# Shaping a nanobody against a UPF0033 domain

The target is a UPF0033 domain-containing protein from Piscirickettsiaceae, and the sequence may cover just one domain of it.

Target sequence: MTPTDNTDQNANPLFVDARGLKCPMPVIKLQQAIRQLKNGSEIASKTSRDTCQIIMACTDAGAPKDIESWCRVNRHTFLGCEPADDGYQCRIEVTL

The starting binder is a nanobody (VHH): EVQLVESGGGLVQAGGSLRLSCVASGIGANVDNMAWYRQPPGNERDWVATILGGFLLYADSVKGRFTVSRDNAKNTLYLQMNSLEPEDTATYYCWDINRDIWGQGTLVTVSS

Modelled complex:
Amino acid sequence: MTPTDNTDQNANPLFVDARGLKCPMPVIKLQQAIRQLKNGSEIASKTSRDTCQIIMACTDAGAPKDIESWCRVNRHTFLGCEPADDGYQCRIEVTL
Amino acid sequence: EVQLVESGGGLVQAGGSLRLSCVASGIGANVDNMAWYRQPPGNERDWVATILGGFLLYADSVKGRFTVSRDNAKNTLYLQMNSLEPEDTATYYCWDINRDIWGQGTLVTVSS
């Protein structure tokens, strides 16, 4: 197992806490977080657009499917969703 | 400032159809990221449907009966409600998710 090619996945990820929230709120919180990243991302000072990773904690069993589908429609990369102590942690890569 | 105004509510018999409108007005108004909620009499607001850009979600209780659409040229969000049931009786609100503003609501009464 390659333990560590996680450079994009670990670099400065934004954490979004949607635990306890039901549909549609996890997807709404994800969209809002991305909008805030884009509005504040004058930190993307390079000549090309940067990407950012988001780790989303959620407890609603439907949230991973909703997040994956929303990412596909909005052309963000859904990297996966894994069980966690409180539910799930989903990882998304966003082009800014 | 952006304002939202719902319309199209009224009395309809069970099995019937109704189309609600939510018009967004003001500088910068759009209907890109919106939701429909409803508040049955004496109860809390319940989620009905959400549009986030091109992505649509519906509550299980309305799936297959309700359809969200929009006309961006008119800054108008629609909720087409088919096969209405008495349990759909509520005041229906639109919500601008990014601005966190709500309309005044439009009352839908479904009689048996």

The target's site is mostly helical. Its residues M25, V27, I28, Q31, Q32 and R35 form one stretch, and D66, S69, W70, V73 and N74 form another, with C23 and P24 in a loop.

Every statement about binding here is inferred from computed structures, and nothing has been measured. Numbering runs sequentially along each chain and follows no antibody scheme. Each step edits the best binder so far, called the working design, and is compared with it. All edited residues belong to the nanobody.

## N98→S

N98, in CDR3, hydrogen-bonds to the target's Q31 and rests against R35. What happens with a shorter serine?

Computed binding hardly moves, and N98 stays. Serine makes no lasting contact with the target, while the binder's T50 and L52 lose some packing. The asparagine's hydrogen bond seems to contribute little.

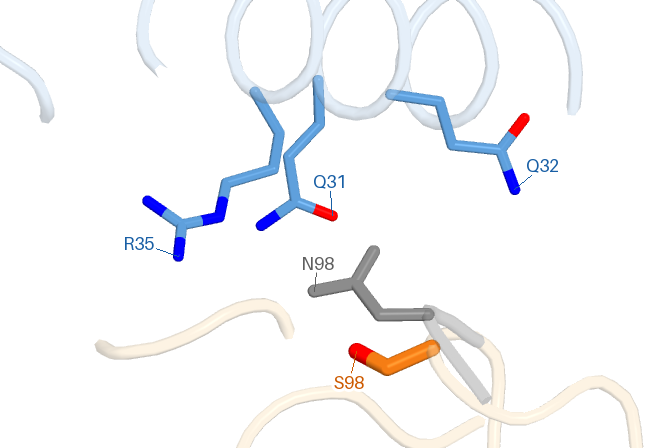
N98→S near the target's Q31, Q32 and R35, with the old side chain gray, the new one orange and target residues blue. Throughout, dashed lines are the polar contacts of just the one model drawn; the discussion ignores those that don't recur across predictions.

## L52→W

L52, in CDR2, nestles among the target's V27, I28, Q31 and W70. How does tryptophan fare there?

The modelled interaction gets much weaker, so leucine remains. The variant has no reliable placement on the target. A plausible reading is that the rigid double ring is too big for this space.

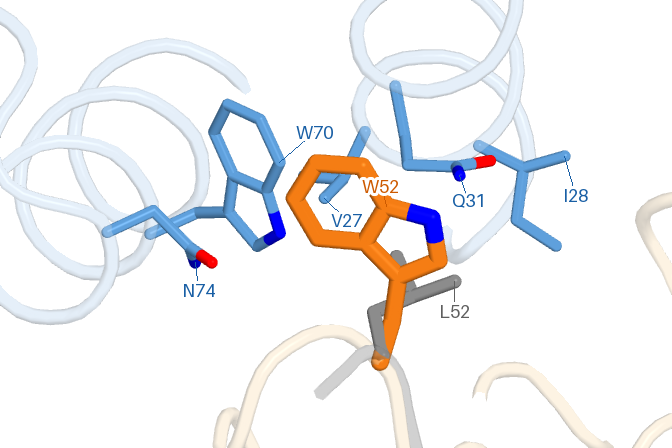
L52→W, laid onto the earlier design's pose, with the target's V27, I28, Q31, W70 and N74.

## G54→T/I97→L

G54 in CDR2 only grazes the target's V73, while I97 in CDR3 touches I28 and Q32 and hydrogen-bonds to Q32 through the backbone. What comes of changing both?

Predicted affinity falls, and the pair is dropped. The complex is too uncertain for its contacts to be read. Threonine restricts a flexible backbone and leucine moves a side-chain branch, but neither can be blamed alone.

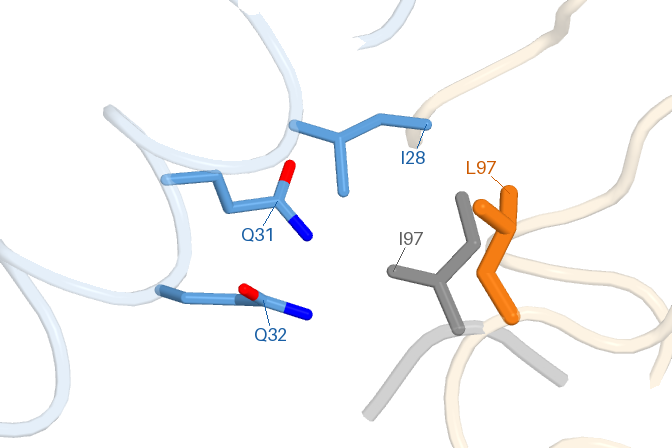
The I97→L edit beside the target's I28, Q31 and Q32.

## L52→R

What if arginine replaces the leucine lying against the target's V27, I28, Q31 and W70?

The edit is predicted to be damaging and is set aside. No dependable binding arrangement emerges. A long, charged side chain is probably costly to bury among these largely nonpolar neighbours.

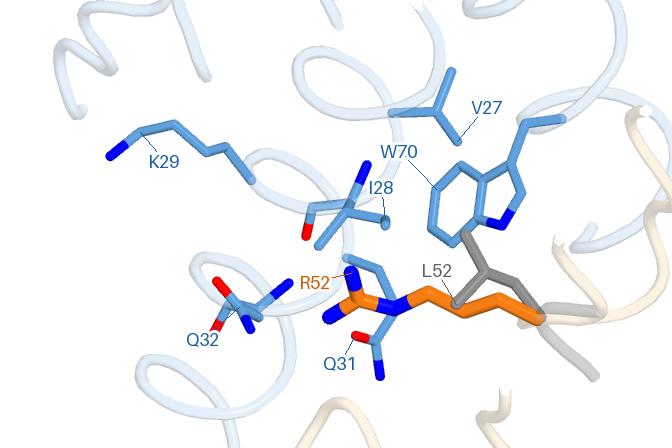
L52→R, laid onto the earlier design's pose, with the target's V27, I28, K29, Q31, Q32 and W70.

## L57→M

L57, in CDR2, leans on the target's P24 and D66. What does methionine do in its place?

Computed binding goes up, and M57 enters the working design. It keeps P24 and trades D66 for V27, perhaps because an unbranched chain can bend toward that nonpolar surface. Elsewhere, the binder's N33 gains a hydrogen bond to Q31, while T50 and L52 lose some packing.

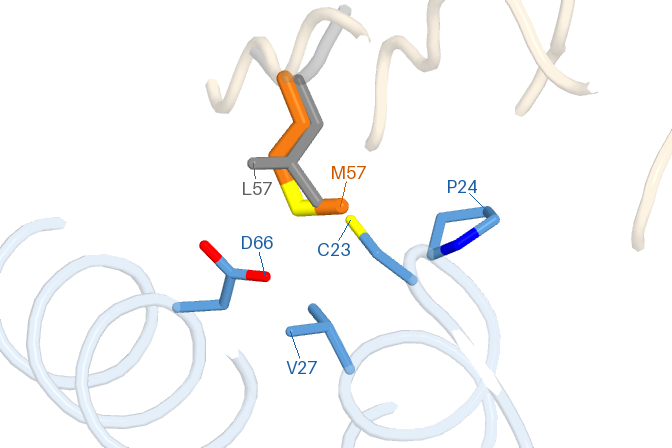
L57→M with the target's C23, P24, V27 and D66.

## L52→I

L52 now only brushes the target's V27, I28, Q31 and W70. Does its isomer, isoleucine, behave differently?

Yes, predicted affinity rises, and I52 is carried forward. It sits against I28 and Q31 and makes a backbone hydrogen bond to W70. The binder's G53 gains a backbone bond to N74 and T50 reaches P24, though the N33–Q31 bond and F55's contact with V73 go. Branching nearer the backbone may seat the whole loop better.

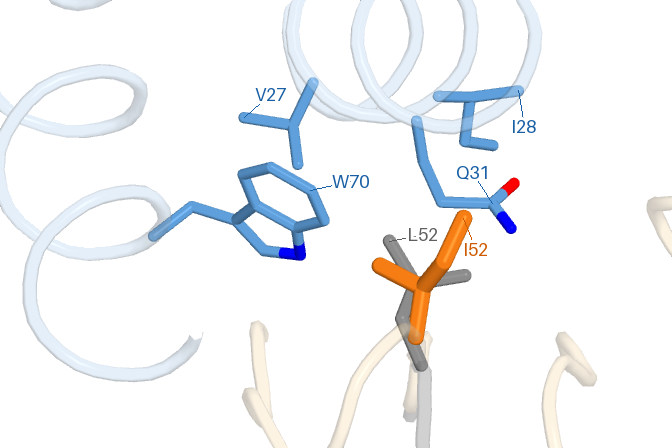
L52→I among the target's V27, I28, Q31 and W70.

## I97→Q

I97 covers the target's I28 and has a backbone hydrogen bond to Q32. How does polar glutamine compare?

Computed binding goes down sharply, and isoleucine stays. The variant cannot be positioned with confidence. The likely cause is that an amide makes a poor partner for the hydrocarbon side chain of I28.

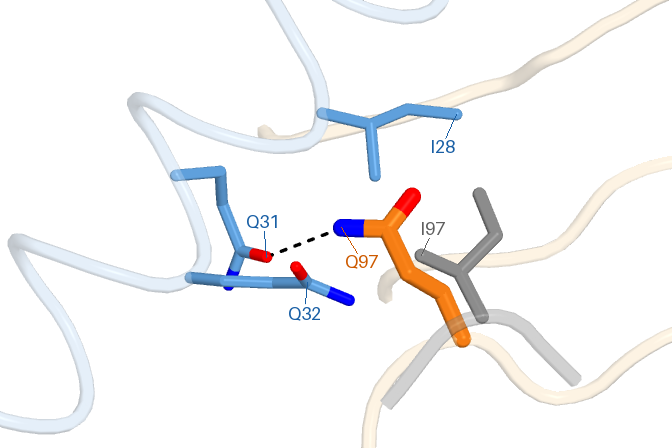
I97→Q near the target's I28, Q31 and Q32.

## F55→Y

The ring of F55, in CDR2, lies against the target's S69 and W70. What difference does a hydroxyl make?

The modelled interaction gets stronger, and Y55 joins the working design. Tyrosine preserves those contacts and also touches and hydrogen-bonds to D66. It probably helps by offering the acidic residue a donor without giving up the ring.

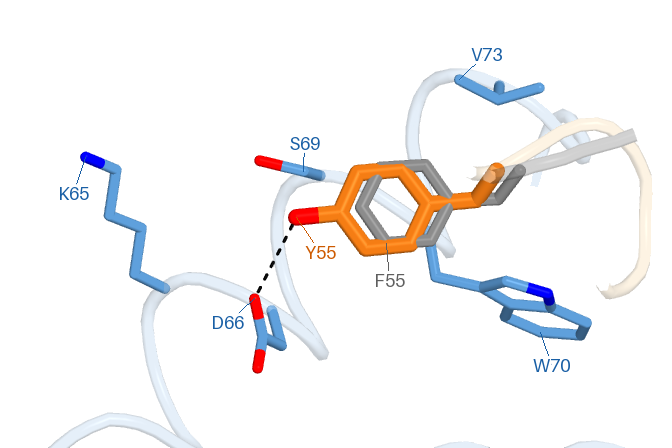
F55→Y with the target's K65, D66, S69, W70 and V73.

## I52→H

I52 contacts the target's I28 and Q31, with a backbone hydrogen bond to W70. What follows if it becomes histidine?

Predicted affinity falls steeply, so I52 is retained. There is no trustworthy model of the bound variant. Alongside tryptophan and arginine, this flat, polar ring suggests that the spot prefers a compact aliphatic group.

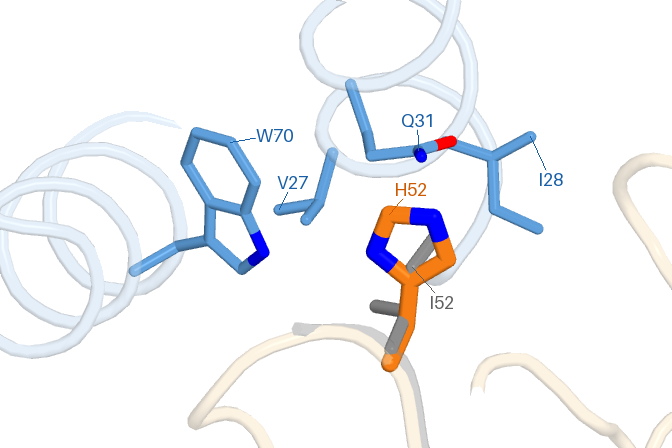
I52→H, laid onto the earlier design's pose, with the target's V27, I28, Q31 and W70.

## I97→V

At this point I97 touches only the target's I28. Does trimming it to valine matter?

The edit is predicted to be tolerated, without a clear gain, and is not adopted. Valine still meets I28 and has the backbone bond to Q32, while the binder's I52 picks up V27 and W70. A smaller nonpolar group appears to be enough here.

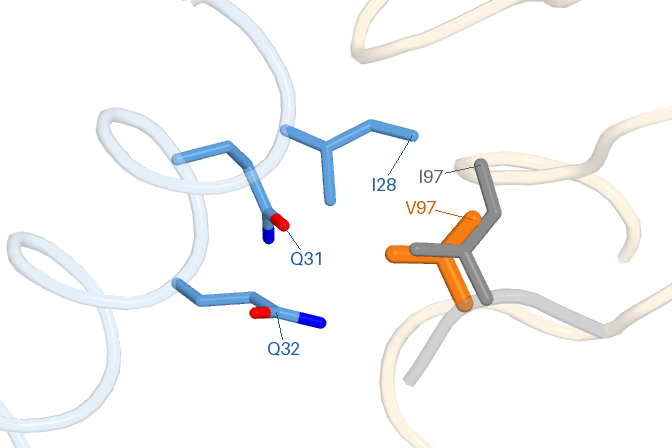
I97→V beside the target's I28, Q31 and Q32.

## G53→T/I97→F

G53, in CDR2, makes a backbone hydrogen bond to the target's N74, and I97 rests on I28. What happens when both grow?

The pair is predicted to be advantageous, and both edits are kept. T53 holds the backbone bond and adds packing against N74, while F97 covers I28 and bonds to Q32 through the backbone. The binder's T50 gains I28 and I52 gains V27 and W70, though Y55 loses its packing with D66. Fuller surface contact may explain the gain, but the credit cannot be divided.

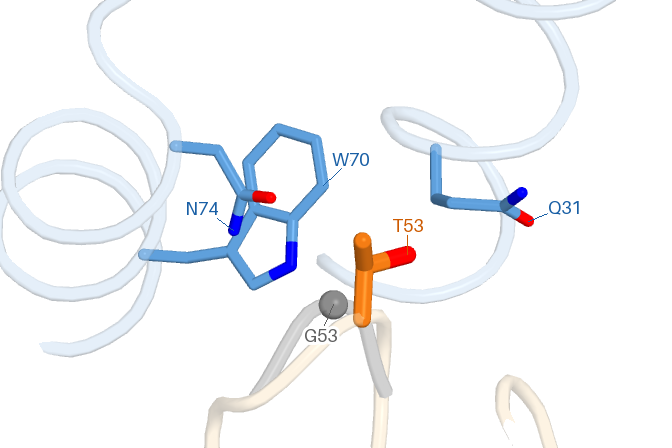
The G53→T edit with the target's Q31, W70 and N74.

## I52→L

I52 now meets the target's V27, I28, Q31 and W70 and keeps its backbone bond to W70. What does a return to leucine do?

The modelled interaction becomes far weaker, and isoleucine keeps its place. Leucine touches the same residues but lacks the bond to W70. The binder also loses its T53–N74 and M57–C23 packing and N98–Q31 bond, while N33 gains a bond to Q31. This supports the idea that branching at 52 positions the surrounding loop.

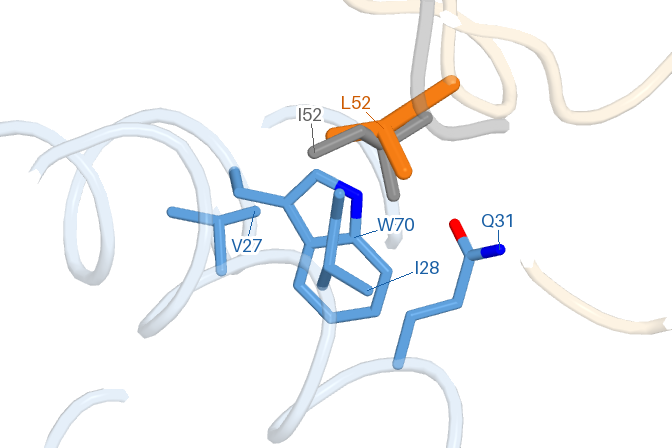
I52→L among the target's V27, I28, Q31 and W70.

## G54→A

G54 skims the target's V73. Does adding a methyl group change anything?

Computed binding stays about level, and glycine remains. Alanine is just as loosely in touch with V73, so the methyl seems to fit without burying much surface.

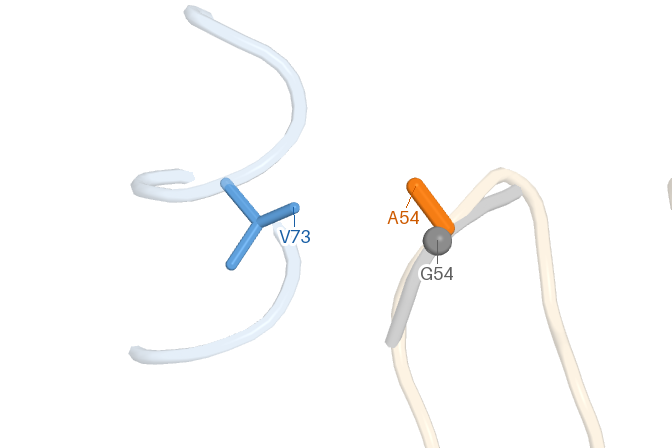
G54→A near the target's V73.

## T50→Y/W95→F

T50 in CDR2 contacts the target's P24 and I28, and W95 in CDR3 contacts M25. How does the design respond to changing them together?

Computed binding goes down a long way, and both edits are discarded. Y50 keeps only P24, and F95 has no stable contact. The framework residue W47 leaves C23 and P24, and I52 leaves Q31. New bonds from N33 and T53 to Q31, and Y55 packing against D66, apparently cannot compensate. Crowding at 50, lost reach at 95, or both could be responsible.

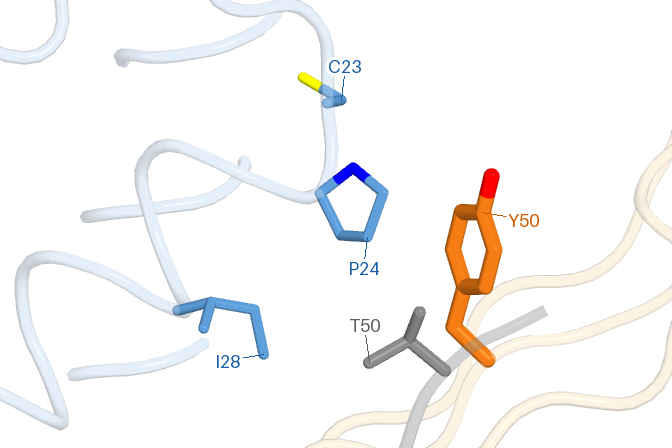
The T50→Y edit with the target's C23, P24 and I28.

## T53→I

T53 lies against the target's N74 and hydrogen-bonds to it through the backbone. What about isoleucine, similarly branched but nonpolar?

Predicted affinity falls, so T53 stays. Isoleucine touches Q31 and N74, but the backbone bond disappears, even as the binder's N98 gains a bond to Q32. The larger, greasier group may hold the loop away from its polar partner.

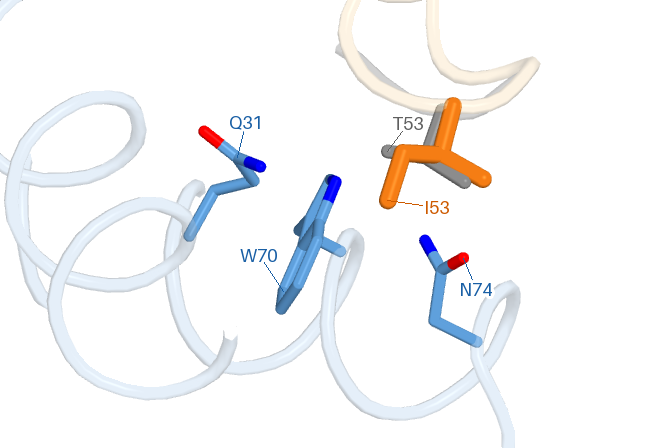
T53→I beside the target's Q31, W70 and N74.

## N98→V

N98 hydrogen-bonds to the target's Q31 and touches R35. How does a nonpolar valine do?

The modelled interaction is essentially unchanged, and the edit is not taken up. Valine keeps only R35. The binder's N33 bonds to Q31 and T53 to W70 and N74, while the T50–I28 and T53–N74 packing and F97–Q32 bond lapse. These shifts may roughly cancel.

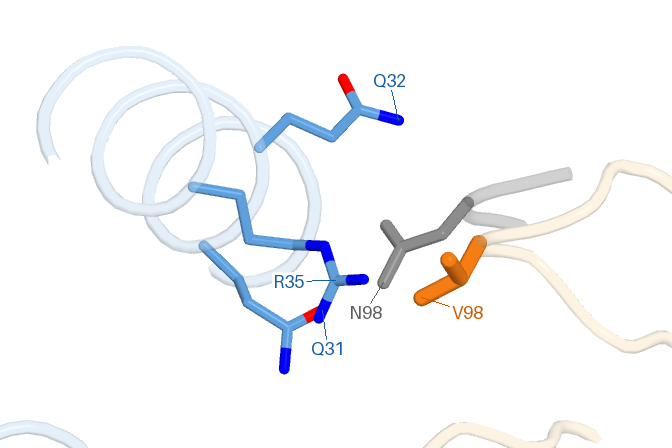
N98→V near the target's Q31, Q32 and R35.

## N98→R

And if arginine replaces that same asparagine, next to the target's Q31 and R35?

This is predicted to be tolerated, with no real advantage, so N98 stays. Arginine touches R35 despite their like charges, and the binder's N33 and T53 now bond to Q31. The other shifts resemble those with valine. Position 98 may be exposed enough for water to soften the repulsion.

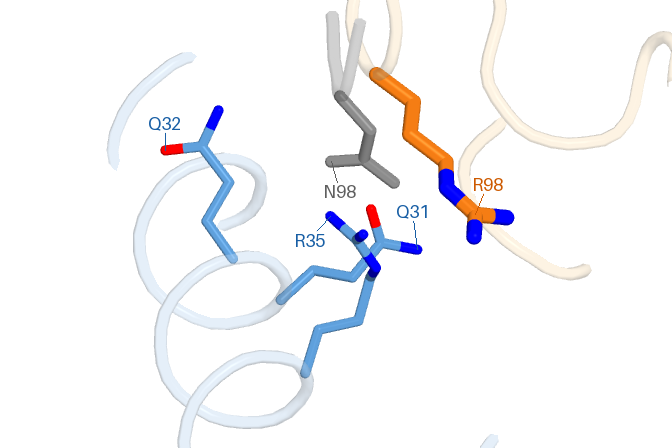
N98→R near the target's Q31, Q32 and R35.

## M57→W

M57 now stretches across the target's C23, P24, V27 and D66. What does tryptophan make of that surface?

The edit is predicted to be severely damaging, and methionine is kept. Tryptophan retains all but C23, yet the binder's T53 loses both its packing and its backbone bond with N74. The bulky ring probably displaces CDR2, with effects felt further along the loop.

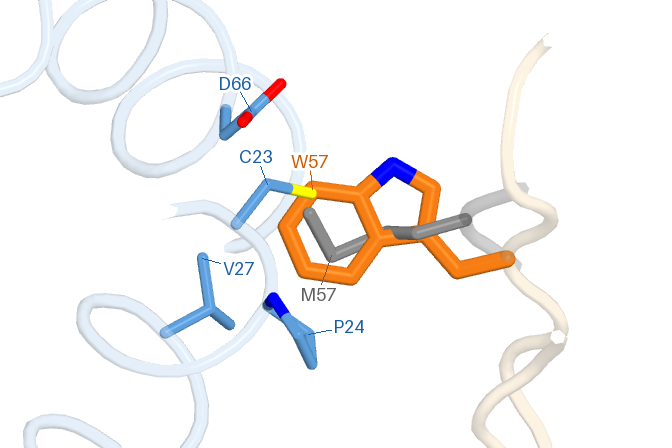
M57→W with the target's C23, P24, V27 and D66.

## N33→L

N33, in CDR1, sits against the target's Q31. Does leucine, of similar size, serve the same way?

No, predicted affinity falls heavily, and N33 remains. Leucine still touches Q31. The binder loses its N98–Q31 bond and its T50–I28 and T53–N74 packing, while T53 gains bonds to W70 and N74. Similar shifts were harmless with N98→V, so the contacts do not explain the drop. Q31 may simply need a polar neighbour at 33.

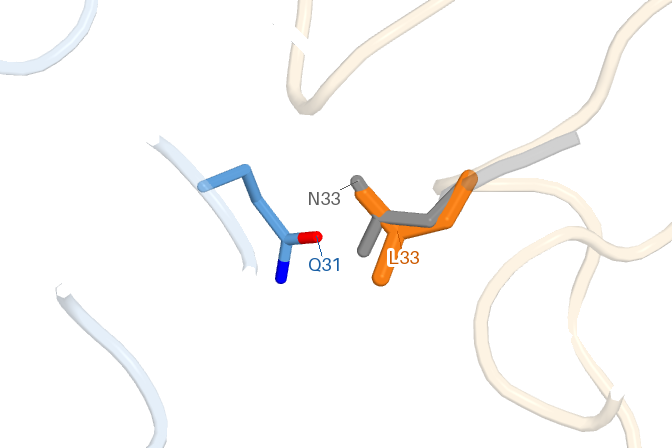
N33→L beside the target's Q31.

## The resulting design

The best design carries L52→I/G53→T/F55→Y/L57→M/I97→F. Its computed binding is far stronger than the starting nanobody's, and its interface is predicted with confidence.

Final sequence: EVQLVESGGGLVQAGGSLRLSCVASGIGANVDNMAWYRQPPGNERDWVATIITGYLMYADSVKGRFTVSRDNAKNTLYLQMNSLEPEDTATYYCWDFNRDIWGQGTLVTVSS

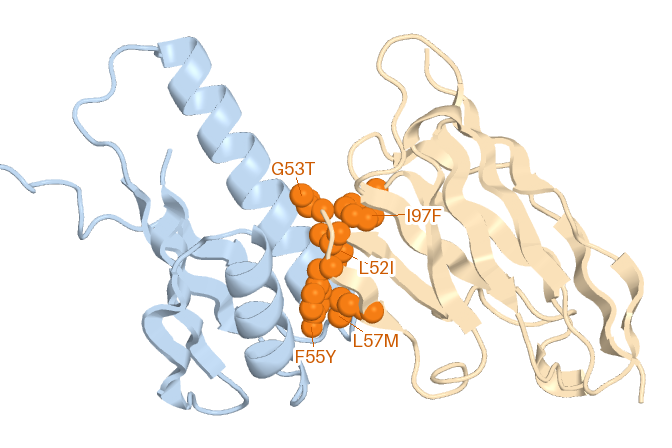
The whole final complex, with the target pale blue, the binder pale orange and side chains that differ from the start as orange spheres.

## What this target wants from a binder

The predictions favor an interface built around CDR2. Its most sensitive position is 52, where isoleucine fits among the target's V27, I28, Q31 and W70. Tryptophan, arginine, histidine and even leucine do worse. Flexible methionine is favored at 57, over C23, P24 and V27, and tyrosine at 55, against S69 and W70, although its bond to D66 is absent from the final model. At 53, threonine preserves the backbone bond to N74 that isoleucine loses.

In CDR3, the models favor a nonpolar side chain at 97 to cover I28. Isoleucine and valine are comparable, and phenylalanine's benefit is seen only together with T53. Position 98 accepts varied chemistry, and 54 accepts alanine. The binder's W47, T50 and W95 cover the target's C23–M25 stretch and are best left in place, though none was edited alone.

The changes to avoid, by these predictions, are bulky rings at 52 or 57, polar side chains at 52 or 97, and greasy replacements at 33 or 53.